# Refining a minibinder against thiol-disulphide oxidoreductase DCC

The target was thiol-disulphide oxidoreductase DCC from Magnetospirillum, possibly a single domain of it.

Target sequence: MTESSPVSVYYDGACPVCSREIEAYRRLTPEEAVRWVDVSSCSADELGEGLDRTQALGVFHLRDASGQVLSGVDAFIALWARVPGLGLAARLAALPPSRFILEVGYRVFLRVRPLWRKGR

Starting binder: MLLYFMLAAAGMSPEEFAEFSFAILHADEYDDEDGREIAPQFARKMEALVEGDEEEARRALERMRRILEERRRRQ

Modelled complex:
């Protein structure tokens, strides 16, 4: 068996900062390596098992090749492991002190994210 | 997200990063007016970086620093 399942990345395409960052990863990543799912516009079928739209809009998610759904910083670390040139960064980020700092940063991001969704 | 957060945090001292992060994360929980004023400026800094507007990103950081300086004076 030579086929492998790509990982799936679930991101909020309506978030301008989120979209811009995902576009940067997509430019670096072979098309067949990752399935990029924009949760703001995807169908419910595209979410797969164990994930609904509310969860996927609330926090960044990644489904690995085994079907396991990762969220938050763990999802980012898993994504970085699959982006060419970021493998060492992913390994360093997974160490407990690094991971803790990223957790703080991601919580700050989540706290400020609603401020970009201003009424218009 | 994490990339643009790290870019927005670039240029902050570790002490500033900790102070901004604490104020932002605890603004609603502790009814912290300074945290509620800092959060929109951090959001604006990130937004400006996405747009490539380095001047606005720098102005946002300066506004964040002014809020902290005024906080210190009240203590």
């Amino acid at each position: 068996m030579t086929e492998s399942s790509p990982v799936s990345v679930y991101y909020d395409g309506a978030c301008p900062v989120c979209s811009r960052e995902i576009e940067a990863y997509r430019r670096l990543t072979p098309e067949e390596a990752v399935r990029w799912v924009d949760v703001s516009s995807c169908s419910a079928d595209e979410l797969g098992e164990g994930l609904d739209r509310t969860q996927a809009l609330g926090v960044f998610h990644l489904r690995d090749a085994s079907g396991q759904v990762l969220s938050g910083v763990d999802a980012f670390i898993a994504l970085w492991a699959r982006v060419p040139g970021l493998g060492l960064a992913a390994r360093l980020a997974a160490l407990p002190p690094s991971r803790f700092i990223l957790e703080v940063g991601y919580r700050v991001f989540l706290r400020v994210r609603p401020l970009w969704r201003k009424g218009r | 997200m994490l990339l643009y957060f790290m870019l927005a945090a670039a240029g902050m001292s570790p002490e500033e990063f900790a102070e901004f992060s604490f104020a932002i994360l605890h603004a609603d929980e502790y009814d912290d007016e300074d945290g509620r004023e800092i959060a929109p400026q951090f959001a604006r800094k990130m937004e400006a970086l996405v747009e490539g507007d380095e001047e606005e990103a720098r102005r946002a950081l300066e506004r964040m620093r002014r809020i902290l300086e005024e906080r210190r004076r009240r203590q």

Every structure and effect on binding reported here came from computation, not experiment.

## 1. M1→I/D28→R/F42→Y

M1→I/D28→R/F42→Y loosened the binder's predicted hold on the target. The mutant could not be placed reliably. Originally, the binder's M1 lay against the target's C18, E21, I22, F60, F76 and F109, its F42 touched V108, and its D28 formed a salt bridge with R111. Arginine facing arginine may have caused repulsion, but no edit could be singled out. The starting binder remained the working design.

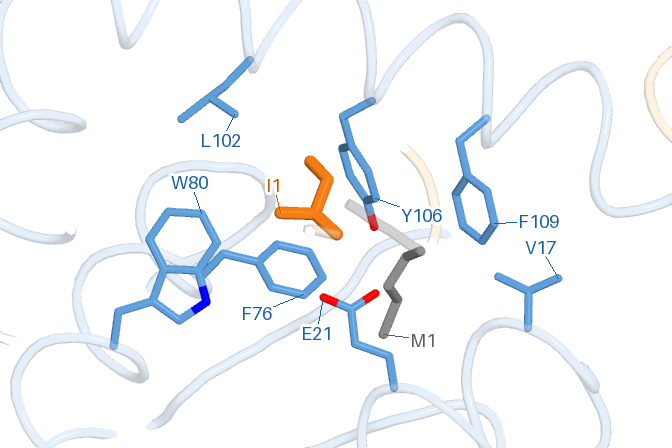
M1→I near target E21, F76 and F109, with the old side chain gray, the new one orange and target residues blue. Each close-up shows one of several predicted models, with close polar atoms joined by dashes; only those that persist from model to model count as bonds in the text.

## 2. M1→G

When M1→G was put into the binder, predicted affinity rose. Glycine gave up methionine's side-chain contacts at the N-terminus but kept the backbone hydrogen bond to target E21, while binder L2 gained contact with target L102. Removing bulk may have let the first helix settle more comfortably. This mutant became the working design.

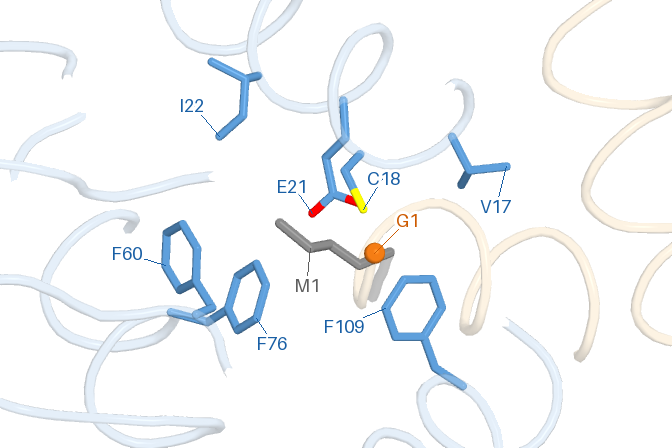
M1→G near target C18, E21, F60 and F76.

## 3. F5→E/M6→W/F42→W

By the model's reckoning, F5→E/M6→W/F42→W bound about as well as the working design. In the first helix, position 5 lost target V108 but kept G105, and position 6 traded target W80 for L102. In the third helix, tryptophan 42 kept target V108 and added V112. Nonpolar losses and gains may have cancelled, and the edits were left behind.

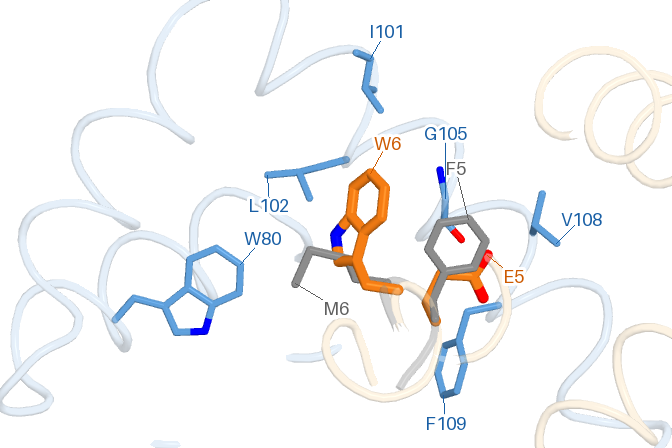
F5→E/M6→W near target W80, L102, G105 and V108.

## 4. F5→Q/A43→Q/M46→F

What F5→Q/A43→Q/M46→F did to predicted binding was weaken it greatly, leaving no trustworthy model of the complex. Binder F5 had rested on target G105 and V108, binder A43 on V112, L115 and W116, and binder M46 on F109 and W116. Polar glutamines and a rigid ring could each have fitted this nonpolar surface poorly. The set was discarded.

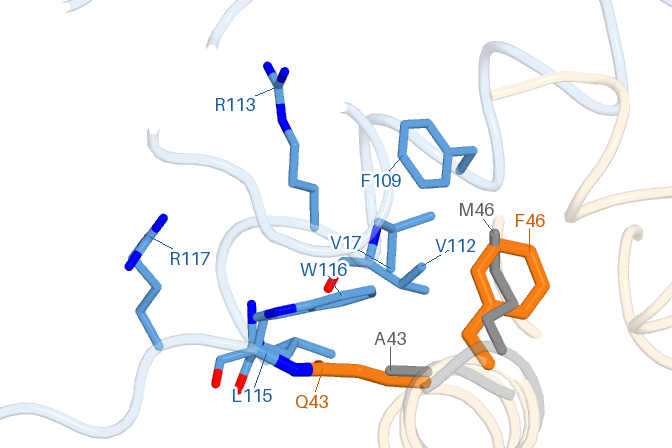
A43→Q/M46→F near target F109, V112, L115 and W116.

## 5. V50→A

Against the target, V50→A was predicted to perform on par with the working design. Like valine, alanine at this third-helix position touched target V17 and R20 and made a backbone hydrogen bond with R20. Valine's extra methyl groups apparently added little, and the working design stayed unchanged.

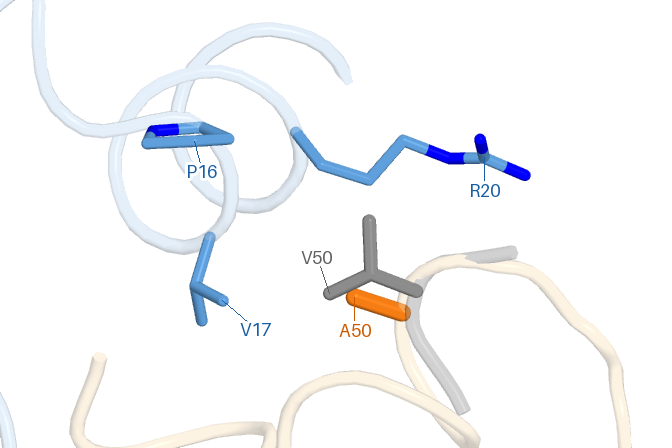
V50→A near target P16, V17 and R20.

## 6. I24→A

Set beside the working design, I24→A fell short in computed binding, and its position on the target became uncertain. From the binder's second helix, I24 had leaned on target V108 and R111. Alanine was probably too short to cover the valine and the nonpolar stem of the arginine. Isoleucine was retained.

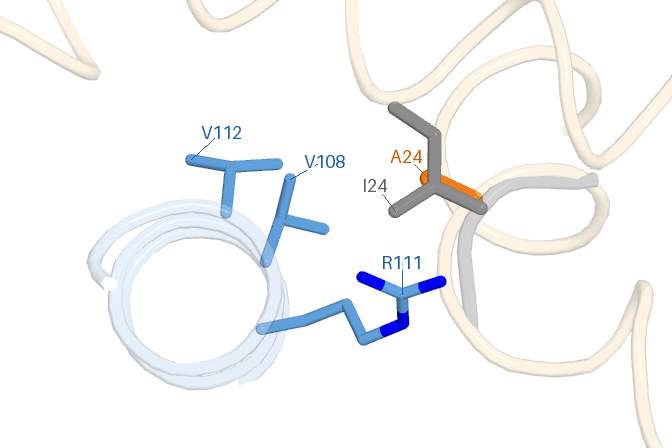
I24→A near target V108, R111 and V112.

## 7. M6→L

M6→L left the modelled grip on the target about as it was. Methionine had touched target W80, whereas leucine touched L102, as tryptophan had in mutant 3. One hydrophobic contact seemed to serve as well as the other, and the edit was not kept.

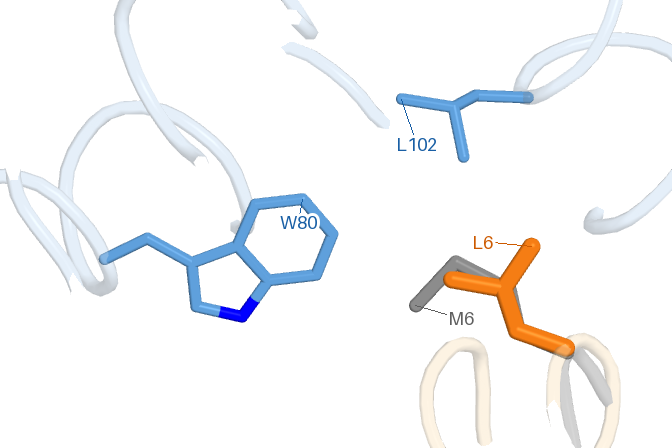
M6→L near target W80 and L102.

## 8. L2→T/S21→N/F42→Y

With L2→T/S21→N/F42→Y in the binder, predicted affinity fell sharply, and no dependable binding arrangement emerged. Binder L2 had nestled among target F76, W80, L102 and Y106, binder S21 had only grazed V104 and V108, and binder F42 had met V108. Placing small, polar threonine among those aromatic rings was a plausible cause, though it was not isolated. All three edits were dropped.

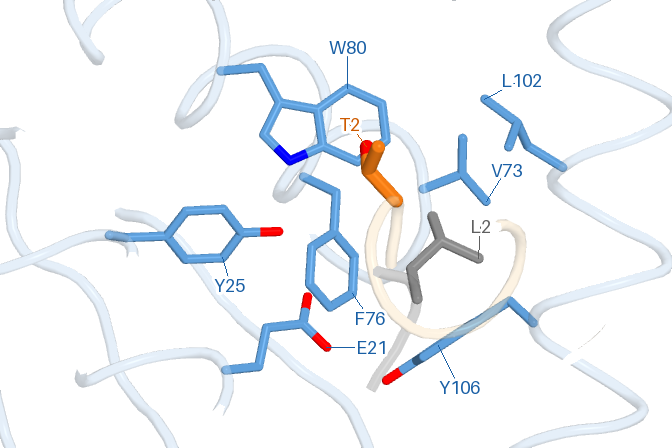
L2→T, overlaid on the earlier design's pose, near target F76, W80, L102 and Y106.

## 9. L2→N

The model rated L2→N a weaker binder than the working design. Asparagine kept the backbone hydrogen bond to target E21 and contact with W80, but lost F76, L102 and Y106. Although binder Y4 gained target F109, it lost R20, while binder G1 lost its bond to E21 and binder F5 left V108. Asparagine is near leucine in size, so its polarity probably unsettled this end of the helix. Leucine stayed.

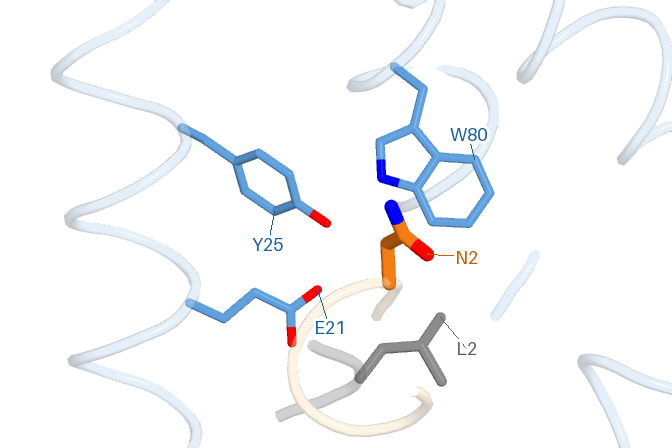
L2→N near target E21, Y25 and W80, with the old binder overlaid on the new pose.

## 10. P40→A

The predicted effect of P40→A was to strengthen binding. Proline in the binder's third helix had pressed against target L115, which alanine only brushed, so contacts did not explain the gain. Alanine supplies the backbone NH that proline lacks and may have steadied the helix. The working design now carried G1 and A40.

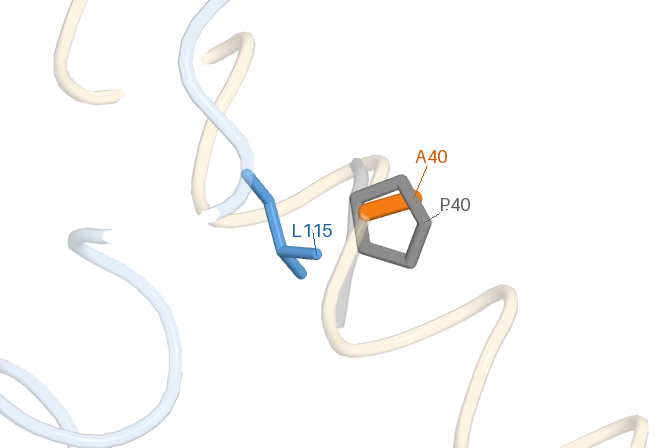
P40→A near target L115.

## 11. Y4→D

In the calculations, Y4→D performed worse against the target than the working design. Binder Y4 had lain across target V17, R20 and E21. Aspartate formed a salt bridge with R20 but sat close to the like-charged E21, and binder M6 picked up target L102. In this background, the bridge apparently did not repay the lost ring and the repulsion. The mutant was set aside.

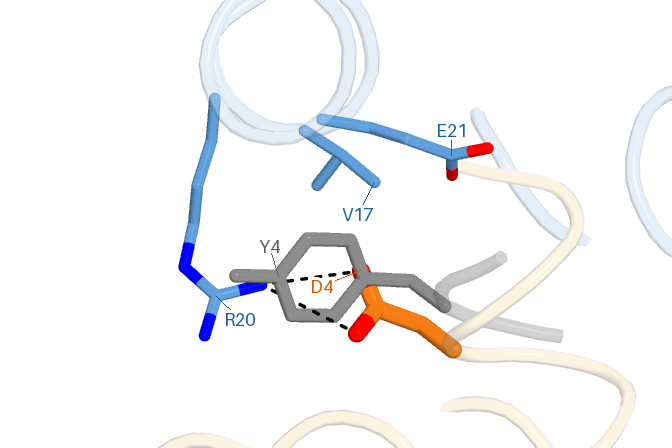
Y4→D near target V17, R20 and E21.

## 12. Y4→W

Y4→W underperformed the working design in predicted binding. Tryptophan preserved tyrosine's contacts with target V17, R20 and E21 and added a hydrogen bond to the V17 backbone. The contacts offered no explanation for the decline, and the edit was not adopted.

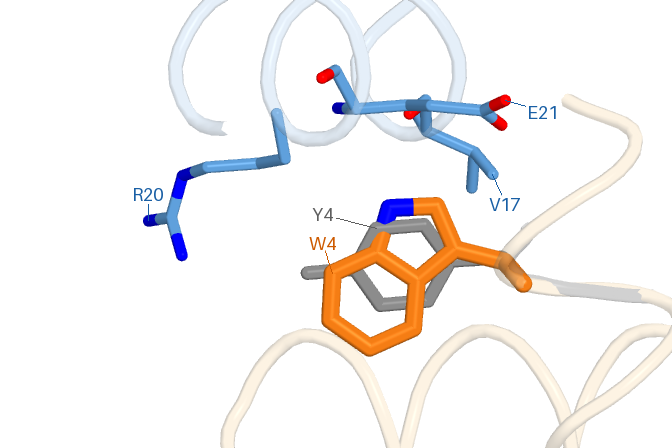
Y4→W near target V17, R20 and E21.

## 13. A43→L

A43→L left the binder's computed hold far looser, with no credible placement on the target. Binder A43 had sat directly against target L115. Leucine is hydrophobic too, so crowding was the likelier problem, consistent with mutant 4, which put a larger glutamine here. Alanine was kept.

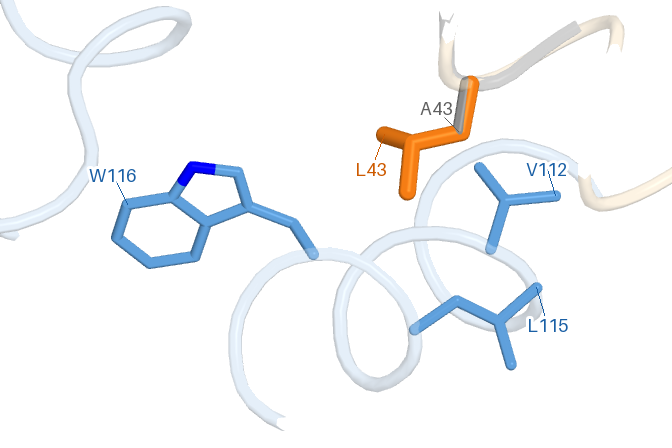
A43→L near target V112, L115 and W116.

## 14. G11→P

When G11→P was introduced, predicted affinity held about level. Neither residue made lasting contact with the target from this binder loop, which seemed to tolerate proline's stiffer backbone. The edit was not carried forward.

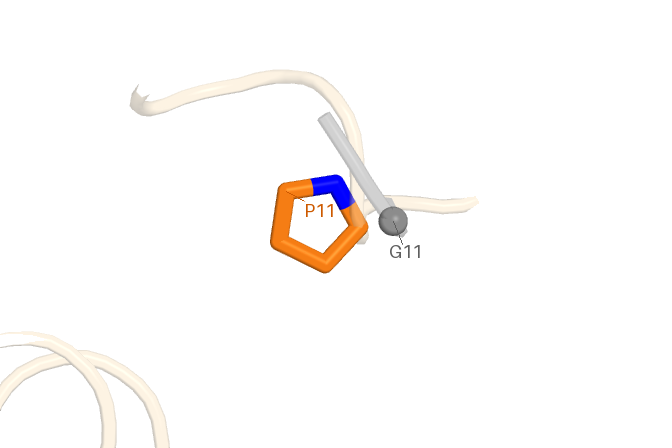
G11→P, with no target residue close enough to draw.

## 15. A60→S

As modelled, A60→S was about as good a binder as the working design. Position 60, in the binder's fourth helix, had no persistent target contact before or after, so the added hydroxyl presumably had little to influence. Alanine remained.

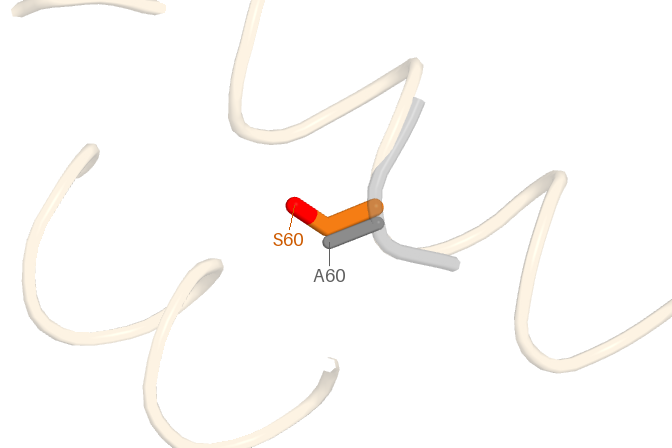
A60→S, with no target residue close enough to draw.

## 16. Y4→D/F42→M/E51→D

What Y4→D/F42→M/E51→D did to computed binding was strengthen it greatly. Binder D4 again paired with target R20 while lying near E21. Methionine 42 kept target V112 but released V108, and binder D51 formed a salt bridge with target R117, where glutamate had found no steady partner.

Elsewhere, binder G1 gained a backbone-to-backbone hydrogen bond with target V17, and binder L3 reached target Y25 and W80. Binder L2, M6 and V50 lost target L102, W80 and V17, respectively. Since Y4→D alone had lowered predicted affinity, the gain appeared to need one or both companion edits, perhaps through a slight reseating of the binder. All three entered the working design.

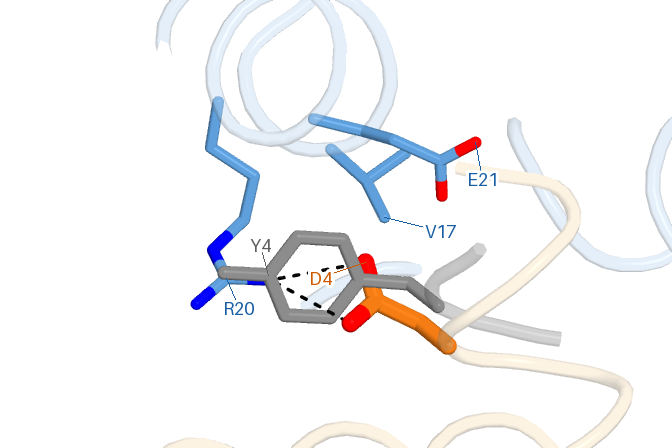
Y4→D near target V17, R20 and E21.

## 17. D4→E

Against the target, D4→E was predicted to perform far worse than the working design. Glutamate lost the salt bridge to target R20, stayed near E21 and lay against V17, Y106 and F109. Binder L3 gained target V17 and binder F5 gained I101 and L102, but binder G1 lost its hydrogen bonds to V17 and E21, and binder L2 lost F76. The helix seemed to have shifted, leaving an unpaired charge on a nonpolar surface. Aspartate stayed.

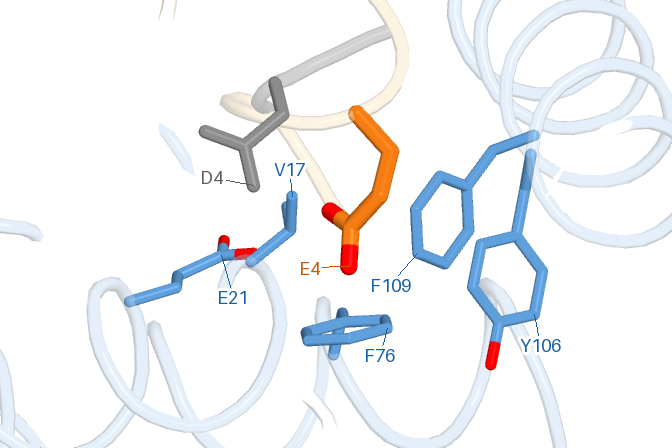
D4→E near target V17, E21, Y106 and F109, with the old binder overlaid on the new pose.

## What the predictions favored

Mutant 16 was the best design overall, carrying M1→G/Y4→D/P40→A/F42→M/E51→D. Its interface was modelled with confidence, and its predicted binding was far better than that of the starting binder.

Final binder: GLLDFMLAAAGMSPEEFAEFSFAILHADEYDDEDGREIAAQMARKMEALVDGDEEEARRALERMRRILEERRRRQ

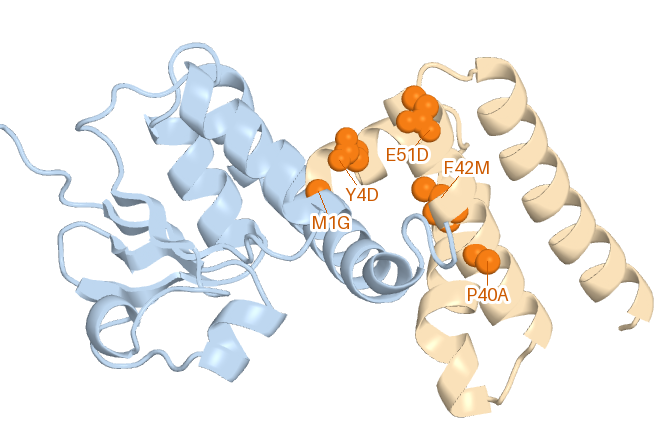
The final complex, with the target pale blue, the binder pale orange and side chains that differ from the start as orange spheres.

At the binder's N-terminus, the predictions favored glycine at position 1, with the first three residues hydrogen bonding through their backbone to target E21. They favored hydrophobic leucine at position 2, against target F76, W80 and Y106. Aspartate at position 4, facing target R20, was favored only alongside M42 and D51.

Along the target's nonpolar helical face, the preferred design used hydrophobic side chains: binder F5 on target G105, V108 and F109, I24 on V108 and R111, M42 on V112, and M46 on F109 and W116. Alanine suited binder positions 40 and 43, beside target L115. Around this patch, binder D28, E47 and D51 formed salt bridges with target R111, R120 and R117, respectively, although none was tested alone. Binder positions 6, 11, 50 and 60 tolerated the changes tried.

The predictions argued against a polar side chain at binder position 2, tryptophan or glutamate at 4, shrinking I24 and enlarging A43.